# A Minibinder for a Rhodanese Domain

The binder covers a patch of helices and loops on a rhodanese domain-containing protein from a Marinimicrobia bacterium, where hydrophobic side chains lie among charged ones. It is 67 residues long and meets this surface with its second and third helices.

Target sequence: MFKKKAYFKCISITEAKAVIKSKNAAFVDIRDESSFSNSHIPNAIHLTKNNMDSFLKNKNKYDHLIVYCYHGILSRDAAEFFIKQGFKNVYSLNGGFSEYAQTQTELQRNNEAKEIL

Starting binder sequence: GERERERERERAFRRIIKLLARRNPHAAHLAEIMFAAYLNNDDDDDDEEEYEALLKKLKRLLKKVDQ

Predicted structure:
């Protein structure tokens, strides 16, 4: 049985901010444990070999998945994979965590934030 | 038989994941996720097709330079 269409979209950080406001939307972090533990997009699901089974069994909970890696390249492969697994709307975040983090650093400078943790 | 083929598939995946880990730990992490999904697939009718597709994907990850 074939799916009608199996594709994902590559989106910017600005577009991702709009998508994440949708019901049942989530960021998915596919980077290694060290990178995730150091810093990640708030509330992102860190996908690992240990939680993948549960994640797949709960795929119908998600209407939108914004998948990100460090630079936005590997997340395209992951997004294609999740489409094939039957997730509904899957997106790859252009620029990955690196670009997100750069944006957050600029916001923090504007706010004169003293907590850097 | 069937158990031996699955063990061979697992050994092949582990070899590729080790190669990925030397070049790109993020790619190795992704490969582990994809392999875990393969192991938990309850649809046995297309196991060989799924194996070959996943193997092809992992080989593409090996060709990608980190980030």
């Amino acid at each position: 049985m074939f799916k009608k269409k199996a594709y994902f979209k590559c989106i910017s950080i600005t577009e991702a901010k709009a998508v994440i406001k949708s019901k049942n939307a989530a960021f998915v972090d596919i980077r290694d444990e060290s990178s995730f533990s150091n810093s990640h997009i708030p509330n992102a699901i860190h996908l690992t070999k240990n939680n993948m089974d549960s994640f797949l069994k709960n795929k119908n909970k998600y209407d939108h998945l914004i998948v990100y890696c460090y630079h936005g390249i590997l997340s395209r492969d992951a997004a294609e994979f999740f489409i094939k697994q039957g997730f509904k709307n899957v997106y790859s975040l252009n620029g990955g965590f690196s670009e997100y983090a750069q944006t957050q650093t600029e916001l923090q400078r504007n706010n004169e934030a003293k907590e850097i943790l | 038989g069937e158990r031996e083929r699955e063990r061979e598939r697992e050994r092949a995946f582990r070899r590729i994941i080790k190669l990925l880990a030397r070049r790109n730990p993020h790619a190795a992490h992704l490969a582990e996720i994809m392999f875990a999904a393969y192991l938990n697939n309850d649809d046995d009718d297309d196991d060989e097709e799924e194996y070959e597709a996943l193997l092809k994907k992992l080989k593409r990850l090996l060709k990608k330079v980190d980030q």

All structures and effects on binding described here come from computation, not experiment. Each design is compared with its parent, the best design up to that point, and all mutations are in the binder.

## The loop around Arg31 and Asp32

The first design carries H29N. The binder's His29 lies against target Ile30, Arg31, Asp32 and Thr48, and hydrogen-bonds to the backbone of Arg31 and Leu47. Predicted affinity rises, and this design becomes the parent. Asn29 keeps those hydrogen bonds and adds one to the backbone of Ile30, while binder Pro25 and His26 gain contacts with the same loop. The compact amide probably fits these backbone groups better than the ring does.

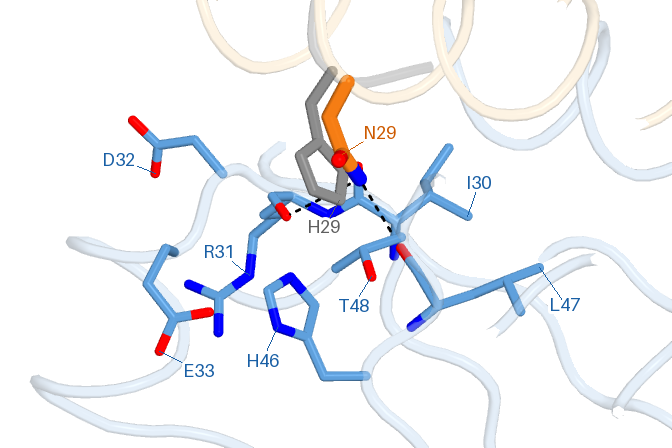
H29N beside target Ile30, Arg31, Asp32 and Leu47, with the old side chain gray, the new one orange and target residues blue. Throughout, dashed lines are the polar contacts of just the one model drawn; the text follows the consensus of the predictions, so the two can differ.

H26L replaces a histidine that touches target Arg31, Asp32 and Tyr70 and hydrogen-bonds to the Asp32 backbone. The result is a predicted loss. Leucine retains only the Tyr70 contact, and binder Pro25 loses touch with Asp32. A hydrocarbon side chain cannot form the hydrogen bond, which may loosen this end of helix 2.

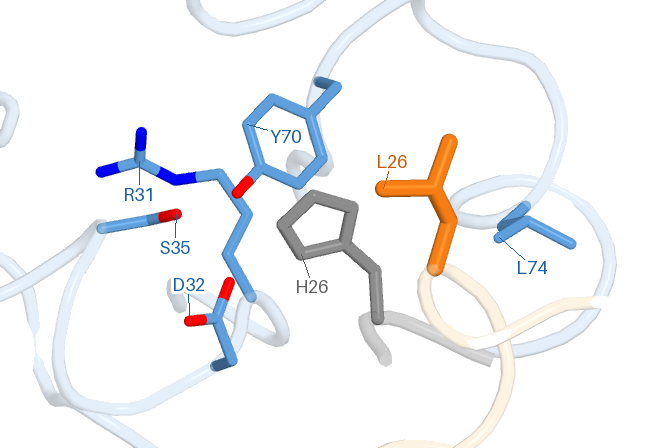
H26L with target Arg31, Asp32 and Tyr70.

## The helix from Ile73 to Gln85

On binder helix 3, K57R alters a lysine that forms salt bridges with target Asp77 and Glu80. The mutation is predicted to be advantageous and is carried forward. Arg57 keeps the Glu80 bridge, gives up Asp77 and rests against Phe81. Its broad guanidinium group suits both a carboxylate and an aromatic ring, which seems to outweigh the nearby positive charge of target Lys84.

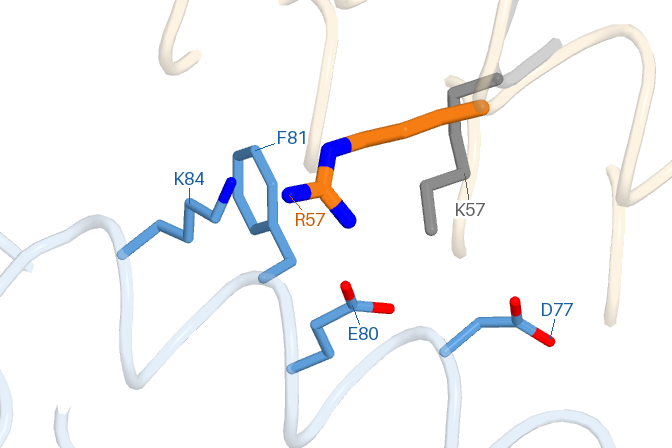
K57R with target Asp77, Glu80, Phe81 and Lys84.

L30V shortens a helix 2 residue that reaches target Ile30 and Ala78. By the model, this design is less likely to bind. Valine still meets Ile30 but no longer Ala78, and binder Asn29 loses its packing against Arg31. Leucine's length appears necessary to span this hydrophobic spot.

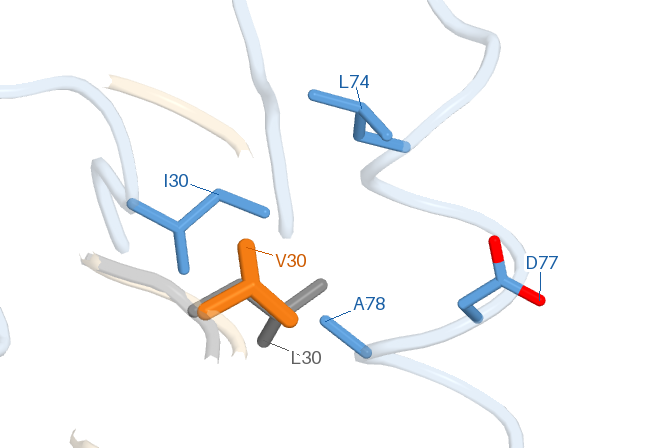
L30V with target Ile30, Leu74 and Ala78.

Next comes K64F, at a helix 3 lysine that lies against target Asp77 and forms a salt bridge with it. Predicted affinity falls. The phenyl ring finds Ile73 and Leu74, and binder Arg57 gains contacts with Asp77 and Glu80, but these apparently do not repay the lost charge pair.

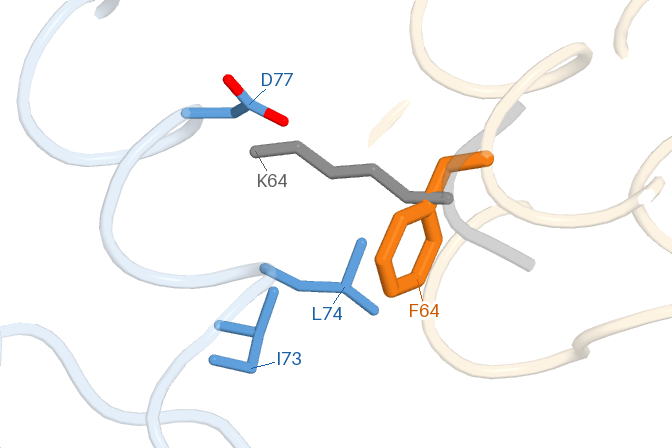
K64F with target Ile73, Leu74 and Asp77.

R57V removes the arginine that pairs with target Glu80 and touches Phe81. The model finds this damaging. Valine makes no lasting contact, binder Arg60 loses its own bridge to Glu80, and binder Ala36 parts from Lys49 and Met52. A short, neutral side chain probably can neither reach the target from here nor complement its charge.

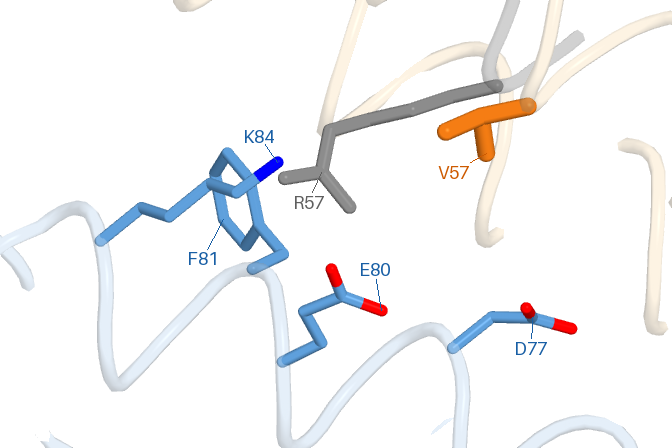
R57V with target Asp77, Glu80, Phe81 and Lys84.

## Against Leu74 and Phe81

A27V enlarges a helix 2 alanine that touches target Leu74. It brings a predicted loss. Valine meets the same residue and no other, so the contacts offer no explanation, although β-branched residues generally favor helices less than alanine does.

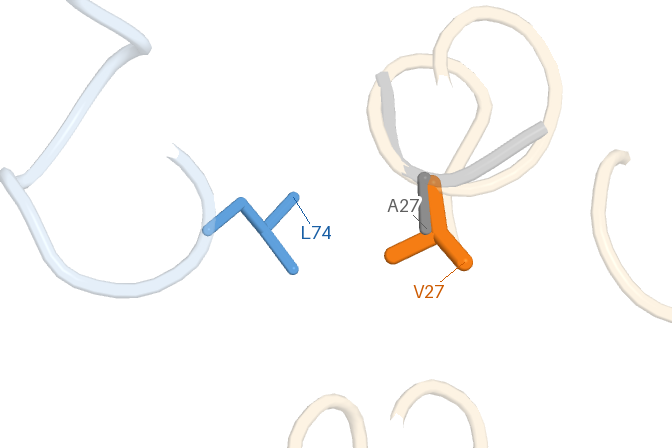
A27V beside target Leu74.

A27K puts a long, charged side chain in place of the same alanine against Leu74. Predicted affinity falls here too. Lysine keeps that contact and binder Leu30 now shares it, while binder Lys64 loses its packing against Asp77. Since lysine forms helices well, a simpler reading of both mutations is that extra bulk is unwelcome here.

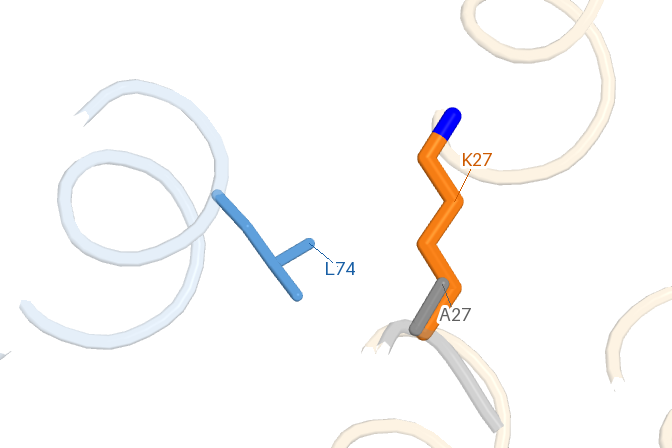
A27K beside target Leu74.

Further along helix 2, M34L changes a methionine that rests against target Phe81. The design is far less likely to bind, by the model. Leucine still touches Phe81, but the binder loses packing between its Ala36 and target Met52, packing between its Lys64 and Asp77, and the hydrogen bond from its Asn40 to Asp53. The branched side chain may shift how the whole binder sits.

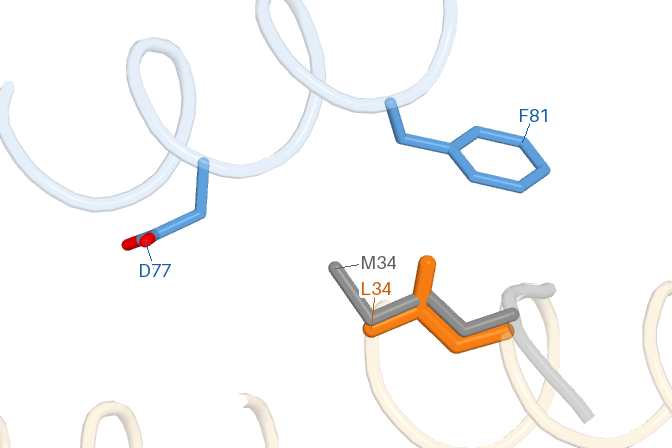
M34L with target Asp77 and Phe81.

M34Q offers Phe81 a polar side chain in place of that methionine. It is predicted to be tolerated, with no clear gain, so the parent keeps Met34. Glutamine preserves the Phe81 contact. Like methionine, it is long, flexible and unbranched at the γ-carbon, suggesting that shape matters more here than hydrophobicity.

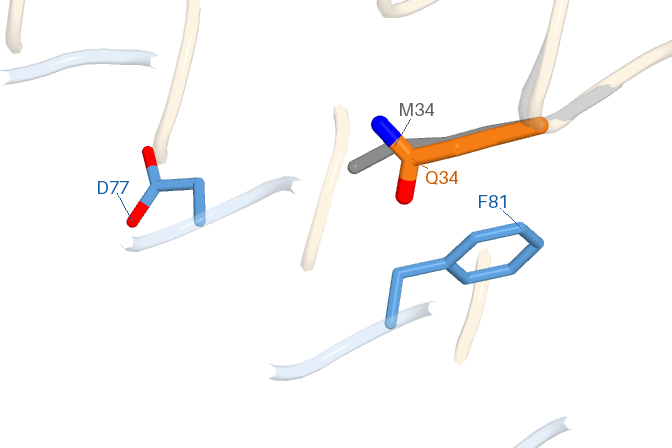
M34Q with target Asp77 and Phe81.

## Charged residues of the target loops

E32W replaces a helix 2 glutamate that lies along target Lys49 and forms a salt bridge with it. The mutation is predicted to be damaging. Tryptophan still touches the lysine, but its large ring evidently does not make up for the missing negative charge.

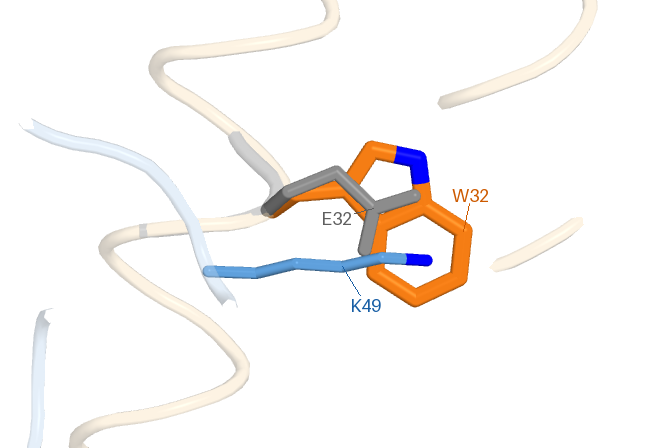
E32W beside target Lys49.

H26D returns to the histidine that contacts target Arg31, Tyr70 and Asp32, including the Asp32 backbone. Predicted affinity rises, giving a new parent. Aspartate keeps the Arg31 contact and the backbone hydrogen bond, both of which leucine lost. It also leaves Tyr70 and brings a like charge near Asp32, and binder Asn40 loses its hydrogen bond to Asp53, so the contacts do not explain the gain. Aspartate's affinity for the start of a helix may contribute.

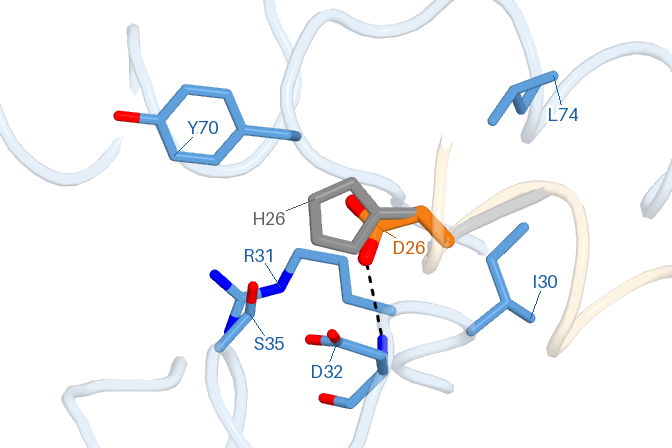
H26D with target Arg31, Asp32 and Tyr70.

## The center and margins of the interface

L30N/R57K/K64V changes the leucine against target Ile30 and Ala78, the arginine against Glu80 and Phe81, and the lysine paired with Asp77. Predicted affinity falls steeply. The model cannot place this binder reliably, so its contacts are unknown. Losing a hydrophobic contact and a salt bridge while undoing K57R is a plausible cause, but no single mutation can be blamed.

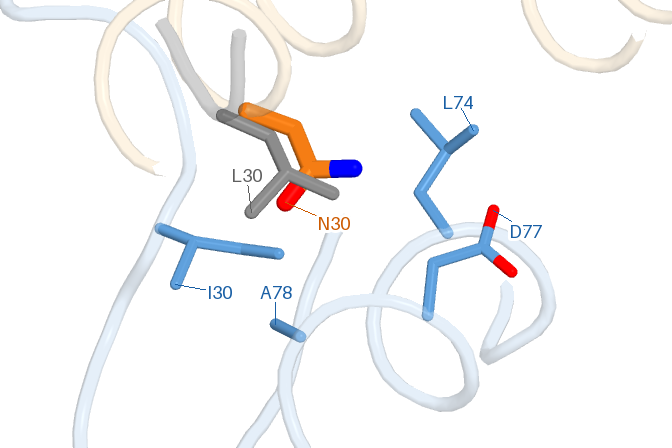
L30N with target Ile30, Leu74, Asp77 and Ala78.

N41V alters a binder loop residue that has no persistent contact with the target. Predicted affinity is essentially unchanged, and the mutation is not kept. Valine also stays clear of the target, which probably accounts for the indifference.

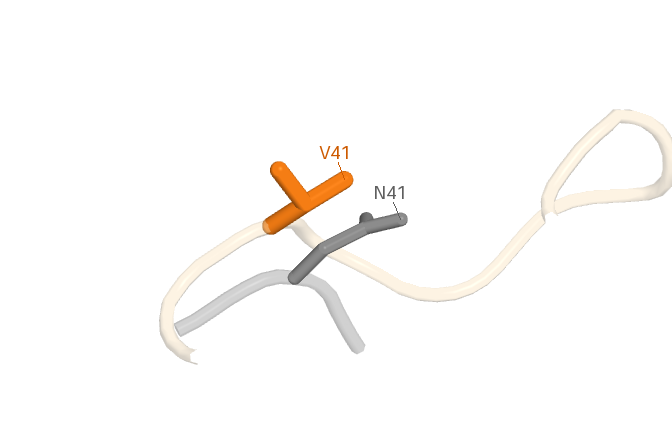
N41V, with no target residue near enough to be drawn.

L20I/R22E/A53E combines mutations in helices 1 and 3, at positions that make no regular contact with the target. The combination yields a predicted gain and becomes the parent. Ile20 and Glu22 remain out of contact, while Glu53 just grazes target Lys84. Binder Asn29 now touches Asp32, and binder Arg60 loses its bridge to Glu80. A more negative binder may suit the target's basic residues, but the mutations' contributions cannot be separated.

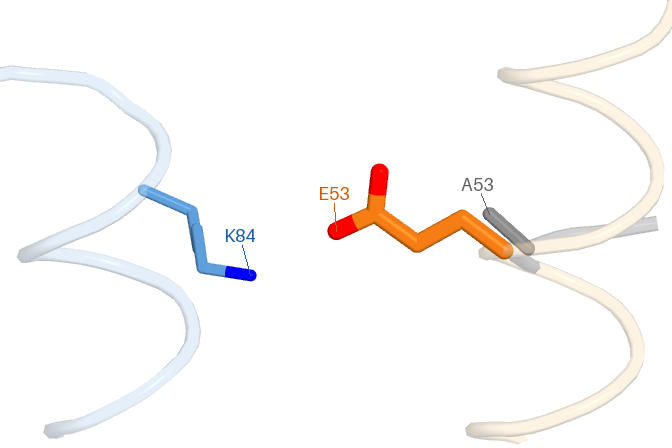
A53E near target Lys84.

P25I/M34V/A37Q replaces the proline that touches target Asp32, along with the methionine and alanine that meet Phe81. The predicted loss is large, and no dependable bound arrangement emerges. Branching at position 34 and added bulk at 37 could disturb the fit against Phe81, although the loss of proline may also matter.

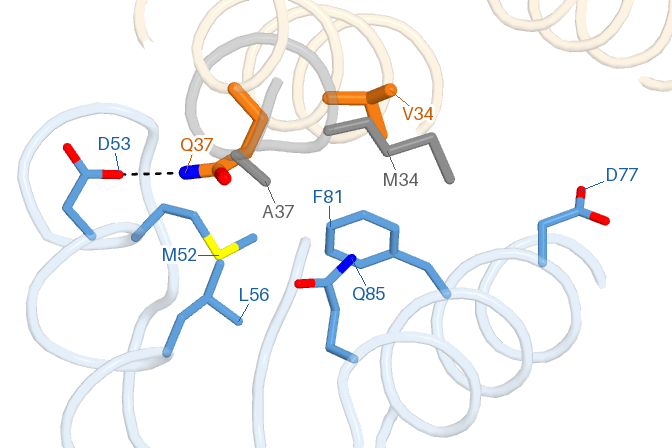
A37Q and M34V with target Met52, Leu56, Phe81 and Gln85.

M34D substitutes an acid for the methionine against Phe81. By the model, binding becomes far less likely, and the binder's position is too uncertain to assign contacts. Aspartate is shorter than the tolerated glutamine and branches at the γ-carbon, as leucine does. It would also probably put a negative charge near an aromatic ring and target Asp77.

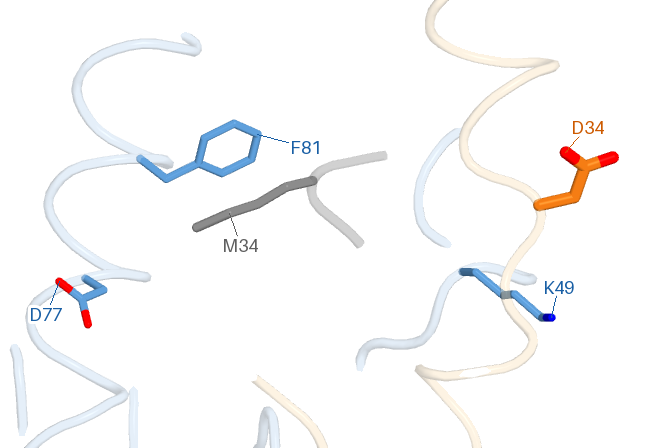
M34D laid onto the parent's pose, with target Lys49, Asp77 and Phe81.

## The interface as a whole

The best design carries L20I/R22E/H26D/H29N/A53E/K57R. Its predicted affinity is far above that of the starting binder, and its interface is modelled with confidence.

Final binder sequence: GERERERERERAFRRIIKLIAERNPDAANLAEIMFAAYLNNDDDDDDEEEYEELLKRLKRLLKKVDQ

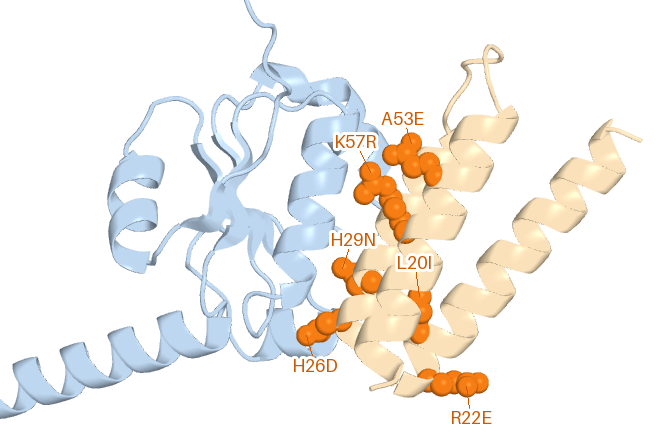
The final complex, with the target pale blue, the binder pale orange and side chains that differ from the start as orange spheres.

Against the target's loops, the predictions favor compact polar residues that hydrogen-bond to backbone: Asp26 with target Asp32, and Asn29 with Ile30, Arg31 and Leu47. On the hydrophobic surface they favor a small Ala27 against Leu74, a full-length Leu30 reaching Ile30 and Ala78, and a long, flexible methionine or glutamine at position 34 against Phe81. Binder Ile33, Ala36 and Ala37 complete this surface but are never varied alone.

Around it, the predictions favor complementary charges, with binder Glu32 facing target Lys49, Arg57 facing Glu80 and Phe81, and Lys64 facing Asp77. They disfavor leucine at 26, extra bulk at 27, a shorter side chain at 30, leucine or aspartate at 34, and exchanging the charged residues at 32, 57 or 64 for hydrophobic ones.